Substitutions in an antibody Fv against a DUF3060 domain-containing protein

The starting design is an antibody Fv modelled against the strands of a DUF3060 domain-containing protein from Mycobacteriaceae. All structures and binding effects here are computed predictions, and none is an experimental measurement.

Target (possibly one domain of the protein): MPPGSTFSVSGTHKQVAVYCDECSVNVSGVSNTVEILGNCDTLTVSGVENAVTVDTAVKIGVSGFDNRVTYHSGEPDVSKSGNNNTVQQG

Starting design: VH: QVQLVQSGAEVKKPGASVKVSCKAFGYTFTSHNIHWVRQAPGQGLEWVGWIYPRNGETNYAQKFQGRVTMTRDTSISTAYMELSRLRSDDTAVYYCARLDSLLGGKDIWGQGTMVTVSS VL: DIQMTQSPSSVSASVGDRVTIACRASESIGLSLNWYQQRPGKAPQLLIYAAIRLQSGVPSRFSGSGSGTDFTLTINSLQPEDFATYYCQQSFGGSFTFGGGTKLEIK

Predicted starting complex, target first:
């Protein structure tokens, strides 16, 4: 995904991998597994039971219910709302 | 150890149904989809569908809509695939598999169940 | 359902050779592609996930490349145990369709 582009995941029980070079990724839906390779600008997760992994991100926003976000490195600007969501470095 | 153990080989007549079981060991059964994949003799792999054991949600390949039913019994960590109105071209090995390559990183395949449909 | 096309359907090669296998998706799937190895009479085994990542325990002579619709599996310095059938498989569309397979045979 080139700089400035947006990639969206919706639906249920998908297993999606995408390369991100300063792109934005939106995850909405139920029980999706998403792996984002590279350096993301903005990651937004707003659904139920989604699991998202990213190498690095500038911003991470999580809302909804039971979502889990893991970033590998960096110091993202994290906003969290909703219920039982987690954002962790891993 | 994590494993999936399937029921034994079946021989059926055209028009009958078959139900194959897949028992899970060594992991939380309700947290991972179970996929069914078949392979006719000398042919490639064909995805049949998945079931999510926590709530019983299913997704079937379009080719099998109306003939396949996937169920589970969480009390014994077992998934089932039933295929009805069997034809000779349903002769195949049927695998159950946990296909979680992205998160958790591990695929687990059952040993396969041979289903033979002959007159 | 997303259709996966593999080529070639078979390849004949010698120990030590470099082999490439191609896979094409009917629509863009990002990196949502796995490669499997299957030996006769055995269940498939995952080699490559996310198009480019090596599964734990898989020798480094295996590598994957590509994104979007066009993908390649490369085996460098082919070994006797590598003679098997290889499948690509997509996980993007909610269905998990496989390519038709590529049988790798000893020359």
């Amino acid at each position: 995904m080139p700089p400035g582009s947006t990639f969206s995941v919706s639906g249920t029980h998908k297993q999606v991998a995408v390369y991100c070079d300063e792109c934005s990724v939106n995850v909405s839906g139920v029980s999706n597994t998403v792996e984002i390779l590279g350096n993301c600008d903005t990651l937004t997760v707003s659904g139920v039971e989604n699991a998202v992994t990213v190498d690095t991100a500038v911003k991470i926003g999580v809302s909804g219910f039971d979502n889990r976000v893991t970033y590998h490195s960096g110091e993202p600007d994290v906003s969290k709302s909703g219920n039982n969501n987690t954002v962790q470095q891993g | 150890q994590v494993q999936l153990v399937q029921s034994g080989a079946e021989v059926k007549k055209p028009g009958a149904s078959v139900k194959v079981s897949c028992k899970a060991f060594g992991y939380t059964f309700t947290s991972h989809n179970i996929h069914w994949v078949r392979q006719a003799p000398g042919q490639g792999l064909e995805w049949v569908g998945w079931i999510y054991p926590r709530n019983g949600e299913t997704n079937y390949a379009q080719k099998f809509q109306g003939r396949v039913t996937m169920t589970r019994d969480t009390s014994i960590s077992t998934a089932y695939m039933e295929l009805s109105r069997l034809r000779s071209d349903d002769t195949a090995v049927y695998y159950c598999a946990r296909l979680d390559s992205l998160l958790g990183g591990k695929d687990i395949w059952g040993q396969g169940t041979m289903v033979t449909v002959s007159s | 359902d997303i259709q996966m096309t593999q080529s070639p359907s078979s390849v004949s090669a010698s120990v030590g050779d470099r082999v490439t296998i191609a896979c094409r998706a009917s629509e863009s799937i990002g990196l949502s592609l796995n490669w499997y190895q299957q030996r006769p009479g055995k269940a498939p085994q995952l080699l490559i996930y996310a198009a480019i990542r090596l599964q734990s325990g898989v020798p480094s002579r295996f590598s994957g490349s590509g994104s979007g619709t066009d993908f390649t599996l490369t085996i460098n310095s082919l070994q006797p145990e590598d003679f098997a059938t290889y499948y690509c498989q997509q996980s993007f569309g909610g269905s998990f369709t496989f390519g038709g397979g590529t049988k790798l045979e000893i020359k």

Numbering runs sequentially along each chain, without an antibody scheme. Binder residues carry HC or LC for heavy or light chain, and unprefixed residues belong to the target.

HC N33, HC W50, HC Y52 and HC E57 surround the loop residue H13. On the strand that follows, LC S91 pairs backbone to backbone with Q15, and LC L31 does so with A17. HC L103 rests on T33 and A51, while LC R53 forms a salt bridge with E35. Each mutant is built from and compared with the baseline, the best design so far.

The first mutant is HC N33D/LC G94S. The asparagine hydrogen-bonds to H13, and the glycine grazes K14. The pair scores below the baseline. The aspartate keeps the bond and the serine adds little, but HC E57 loses its own bond to H13, so a second acid may disturb this cluster.

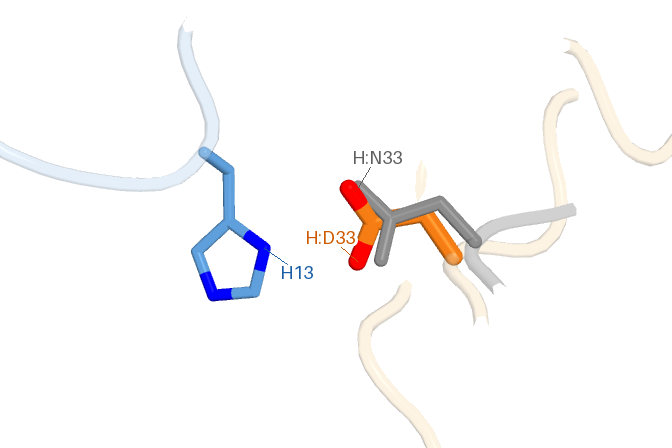
HC N33D beside H13, with the old side chain gray, the new one orange and the target blue. Each close-up shows one of several predicted models, with close polar atoms joined by dashes; the text counts only contacts that most of the models share.

HC Y52N/LC F96W changes the rings lying against H13 and Q15, respectively. It is strongly disfavored by the calculation, and no reliable pose emerges. Lost histidine packing or crowding by tryptophan could be responsible.

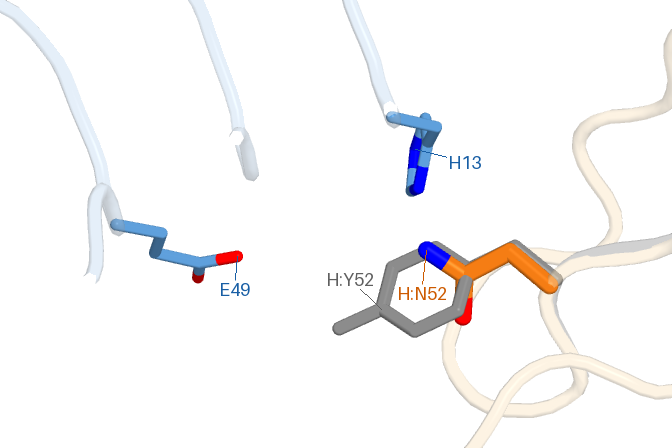
HC Y52N near H13 and E49, laid onto the baseline pose.

HC W50N replaces the other ring against H13. It scores far below the baseline, leaving the binding mode uncertain. As a lone substitution, it suggests that the broad indole provides support that a small amide cannot.

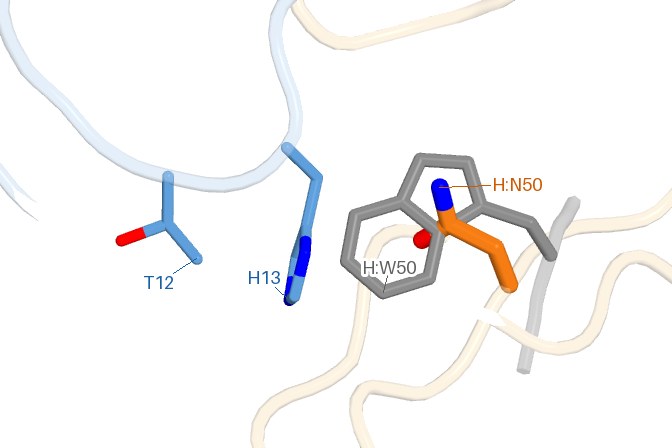
HC W50N with T12 and H13.

LC G93L adds a side chain where glycine just reaches K14. This is expected to reduce affinity greatly. With no dependable pose the cause is unclear, though a bulky hydrophobe may fit this spot poorly.

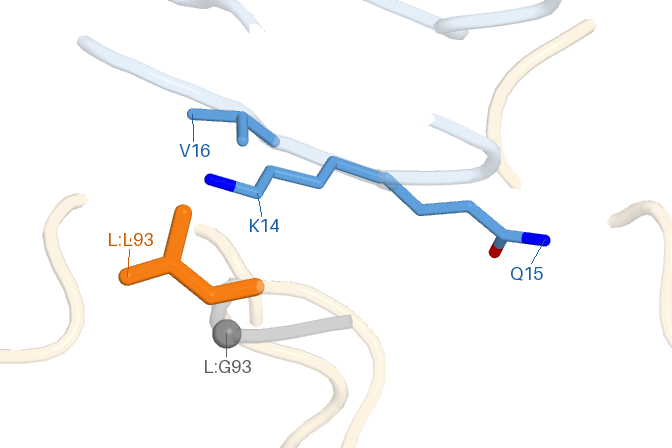
LC G93L with K14, Q15 and V16.

HC W50A/LC R53I replaces the indole on H13 and the arginine that pairs with E35 and leans on L37. The mutant is inferior by the score. Alanine makes no lasting contact, isoleucine only brushes E35, and HC N33 loses its bond to H13. Lost packing and lost charge pairing may both contribute.

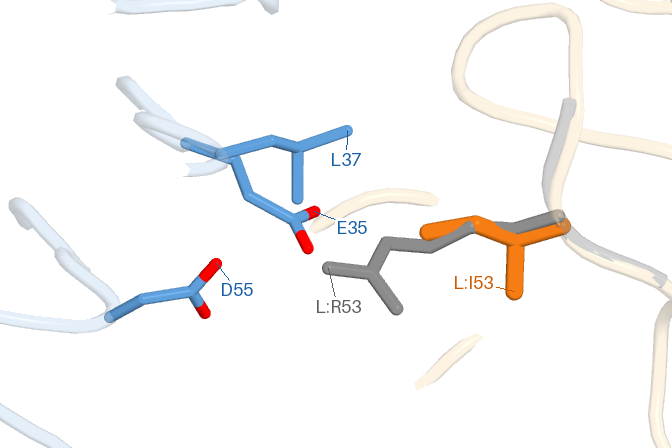
LC R53I with E35, L37 and D55.

In HC N33S/LC L31M, the original asparagine bonds to H13 and the leucine lies against A17, V18, Y19 and L37. The result is far inferior by the score. Serine loses the H13 bond, and methionine keeps the backbone pairing but gives up V18. LC S91 also loses its backbone pairing with Q15, suggesting a looser hold on the strand despite a new salt bridge from LC R53 to D55.

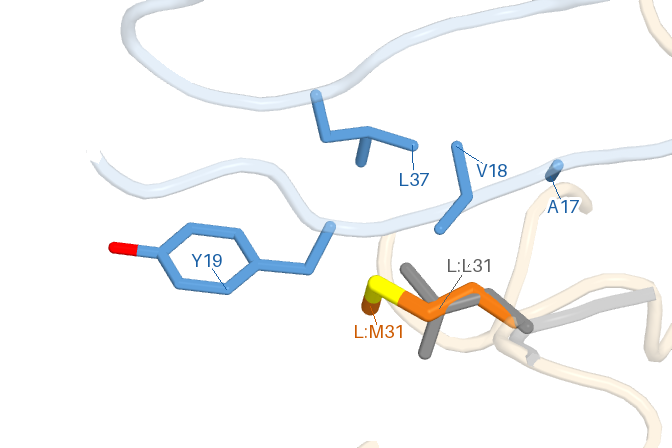
LC L31M with A17, V18, Y19 and L37.

LC F92W/LC G94V enlarges the ring on V16 and the glycine near K14. The calculation strongly disfavors it and cannot place the Fv with confidence. CDR-L3 may lack room for one or both additions.

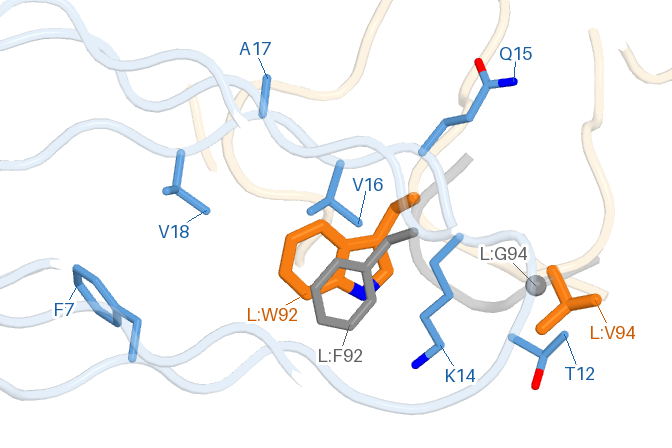
LC F92W/LC G94V with nearby target residues, including F7, K14 and V16.

HC L99P/HC L102G changes two CDR-H3 leucines, the first bonding to Q15 through its backbone and the second covering Q15 and V16. Predicted affinity falls sharply, and the pose is unresolved. Proline lacks a backbone NH and glycine has no side chain to pack, so either could be costly.

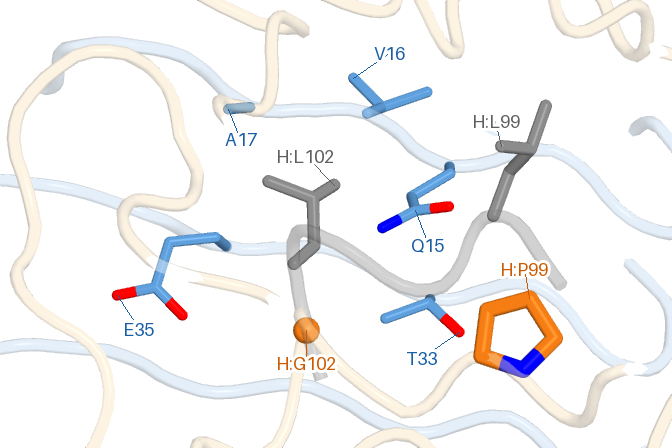
HC L99P/HC L102G with Q15, V16, A17, T33 and E35.

HC L103F/LC G30Y replaces the leucine on T33 and A51 and a glycine that skims A17. It scores above the baseline, and both substitutions are carried forward. Phenylalanine spreads over T33, V34, E35, A51, V52 and T53, with a backbone hydrogen bond to E35, while tyrosine reaches M1, F7 and V18. HC L102 also gains T33 and E35, and LC R53 pairs with D55. The rings probably help by covering more strand surface, though their shares cannot be separated.

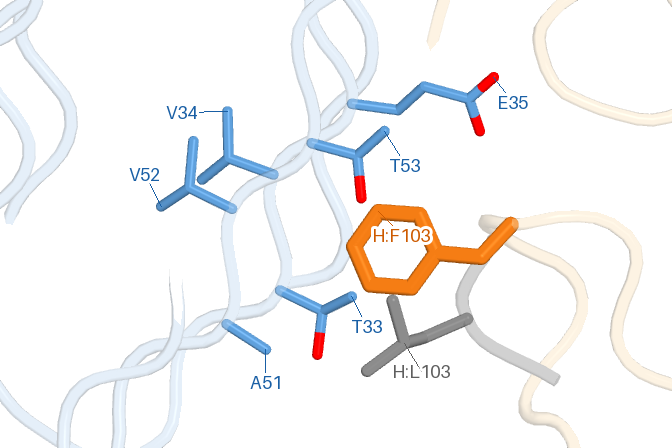
HC L103F with T33 to E35 and A51 to T53.

HC L99K puts a charge at the position whose backbone bonds to Q15. It is expected to reduce affinity. That bond disappears, as does the contact of HC L102 with E35, which suggests that leucine helps shape CDR-H3.

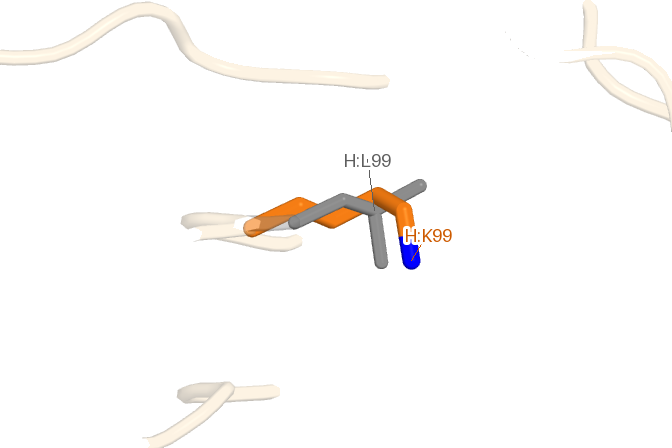
HC L99K, with no target residue close enough to be drawn.

LC F96Y adds a hydroxyl to the ring resting on Q15. The calculation favors it, making it the new baseline. Tyrosine retains the packing and hydrogen-bonds to the backbone of H13. HC S101 gains a bond to Q15, although LC R53 releases D55. The likely benefit is a new polar contact made without giving up the ring.

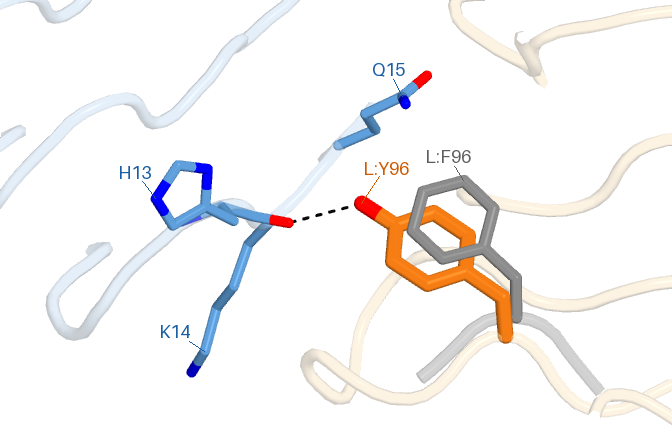
LC F96Y with H13, K14 and Q15.

LC R53S/LC Y96N shortens both the arginine paired with E35 and the tyrosine touching H13 and Q15. This mutant scores below the baseline. Neither new residue holds a steady contact, presumably for lack of reach, and hydrogen bonds from HC N33 to H13 and HC S101 to Q15 also go.

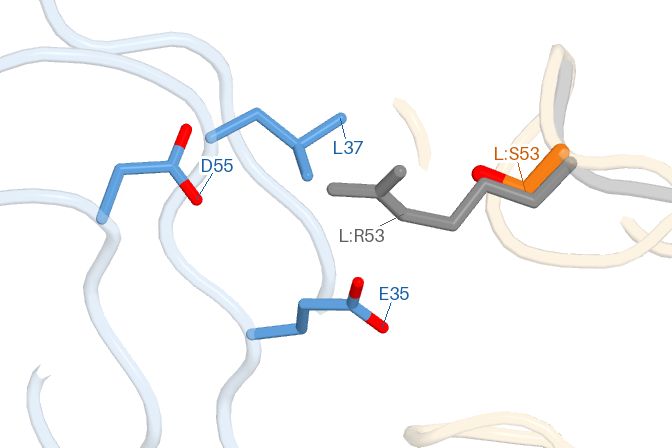
LC R53S with E35, L37 and D55.

LC Y30W/LC S91N alters the ring on M1, F7 and V18 and the serine bonded to the Q15 backbone. It is far inferior by the score, with no trustworthy pose. Either larger side chain might be hard to accommodate, but there are no contacts to confirm that.

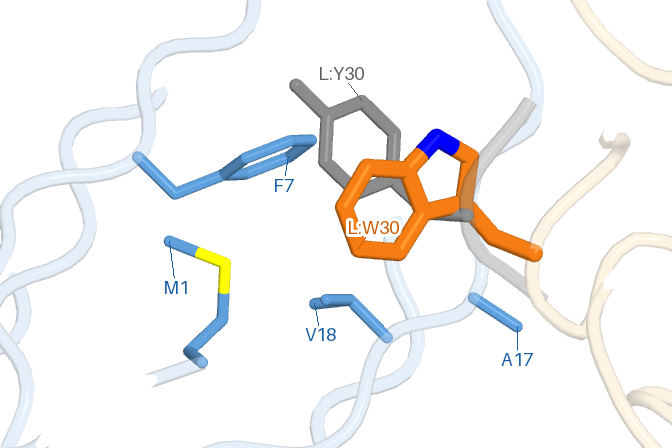
LC Y30W with M1, F7, A17 and V18.

LC S91E/LC Y96Q changes two residues that lie against Q15 and bond to the target backbone. A large drop in affinity is predicted. Glutamate still touches Q15 but loses the hydrogen bonds, and glutamine hardly reaches it. HC N33 and HC L99 lose their bonds too, so the disturbance appears to spread across both chains.

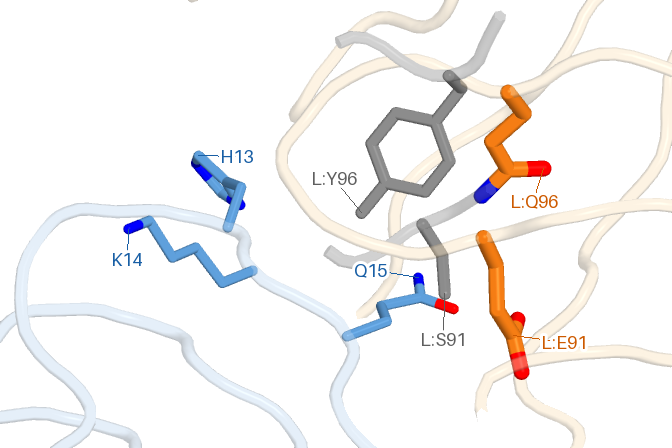
LC S91E/LC Y96Q with H13, K14 and Q15.

LC Y49N/LC Y96R replaces a framework tyrosine at the fringe of E35 and the tyrosine on H13 and Q15. It scores far below the baseline. Asparagine bonds to E35 and arginine to Q15, yet HC L99 and HC S101 lose their backbone bonds to Q15, and HC E57 lets go of T12. The new contacts seemingly cannot replace that network.

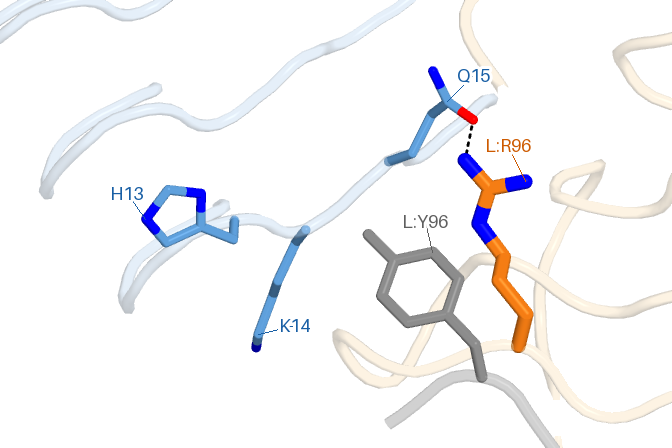
LC Y96R with H13, K14 and Q15.

HC S101T/LC G93D changes a serine that bonds to Q15 through both backbone and side chain, plus the glycine beside K14. The pair is superior by the score and becomes the baseline. Threonine keeps only the backbone bond, aspartate merely grazes K14, and HC N33 loses packing against H13, so the contacts do not explain the gain. Attraction to K14 is one possibility, and it would fit aspartate being accepted where leucine is not.

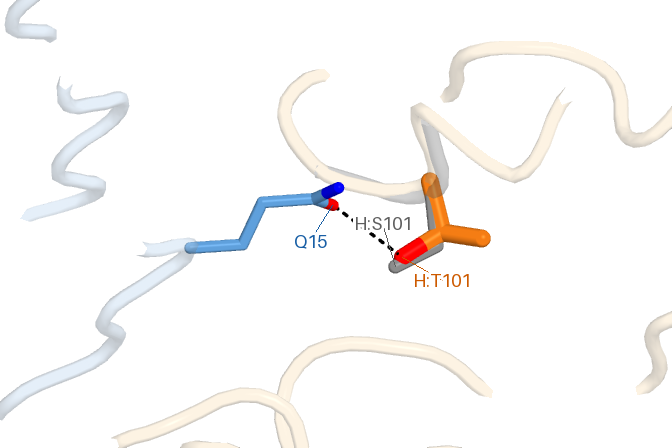
HC S101T with Q15.

HC E57L/LC F92Y replaces the glutamate bonded to T12 and H13 and the phenylalanine on V16. It scores about level with the baseline, which is retained. Leucine loses the hydrogen bonds, while tyrosine preserves the packing. Those bonds may be worth little, or the substitutions may offset each other.

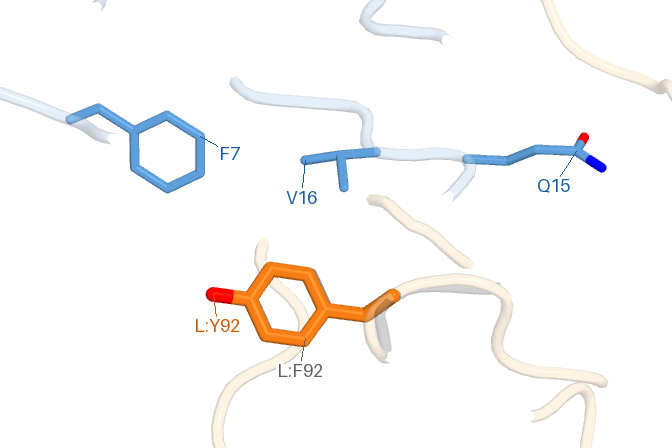
LC F92Y with F7, Q15 and V16.

The best design overall carries HC S101T/HC L103F/LC G30Y/LC G93D/LC F96Y. It scores far above the start and has a confidently predicted interface.

Final design: VH: QVQLVQSGAEVKKPGASVKVSCKAFGYTFTSHNIHWVRQAPGQGLEWVGWIYPRNGETNYAQKFQGRVTMTRDTSISTAYMELSRLRSDDTAVYYCARLDTLFGGKDIWGQGTMVTVSS VL: DIQMTQSPSSVSASVGDRVTIACRASESIYLSLNWYQQRPGKAPQLLIYAAIRLQSGVPSRFSGSGSGTDFTLTINSLQPEDFATYYCQQSFDGSYTFGGGTKLEIK

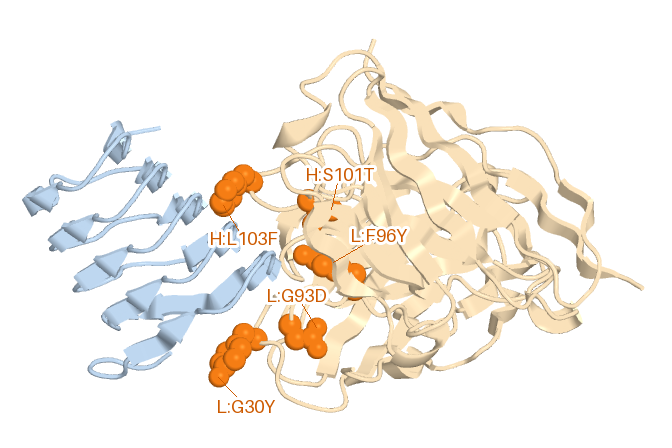
The final complex, with the target pale blue, the binder pale orange and side chains that differ from the start as orange spheres.

Against this target, the predictions favor enclosing H13 with aromatics at HC 50 and HC 52 and an asparagine at HC 33. They also favor preserving the backbone bonds to Q15 and A17 made by HC L99, HC T101, LC S91 and LC L31. The clearest preferences, each isolated by a single substitution, are tryptophan at HC 50, leucine at HC 99 and tyrosine at LC 96, whose ring and hydroxyl both find partners.

Paired substitutions support aromatics at HC 103 and LC 30 to widen the covered surface, leucine at HC 102, arginine at LC 53 opposite E35, and threonine at HC 101 together with aspartate at LC 93. The calculations argue against shrinking the rings around H13, putting leucine at LC 93, or trading the Q15 network for scattered polar contacts. Larger residues at LC 91 and LC 94, and tryptophan at LC 92 or LC 96, also appear only in disfavored mutants, though always alongside another change.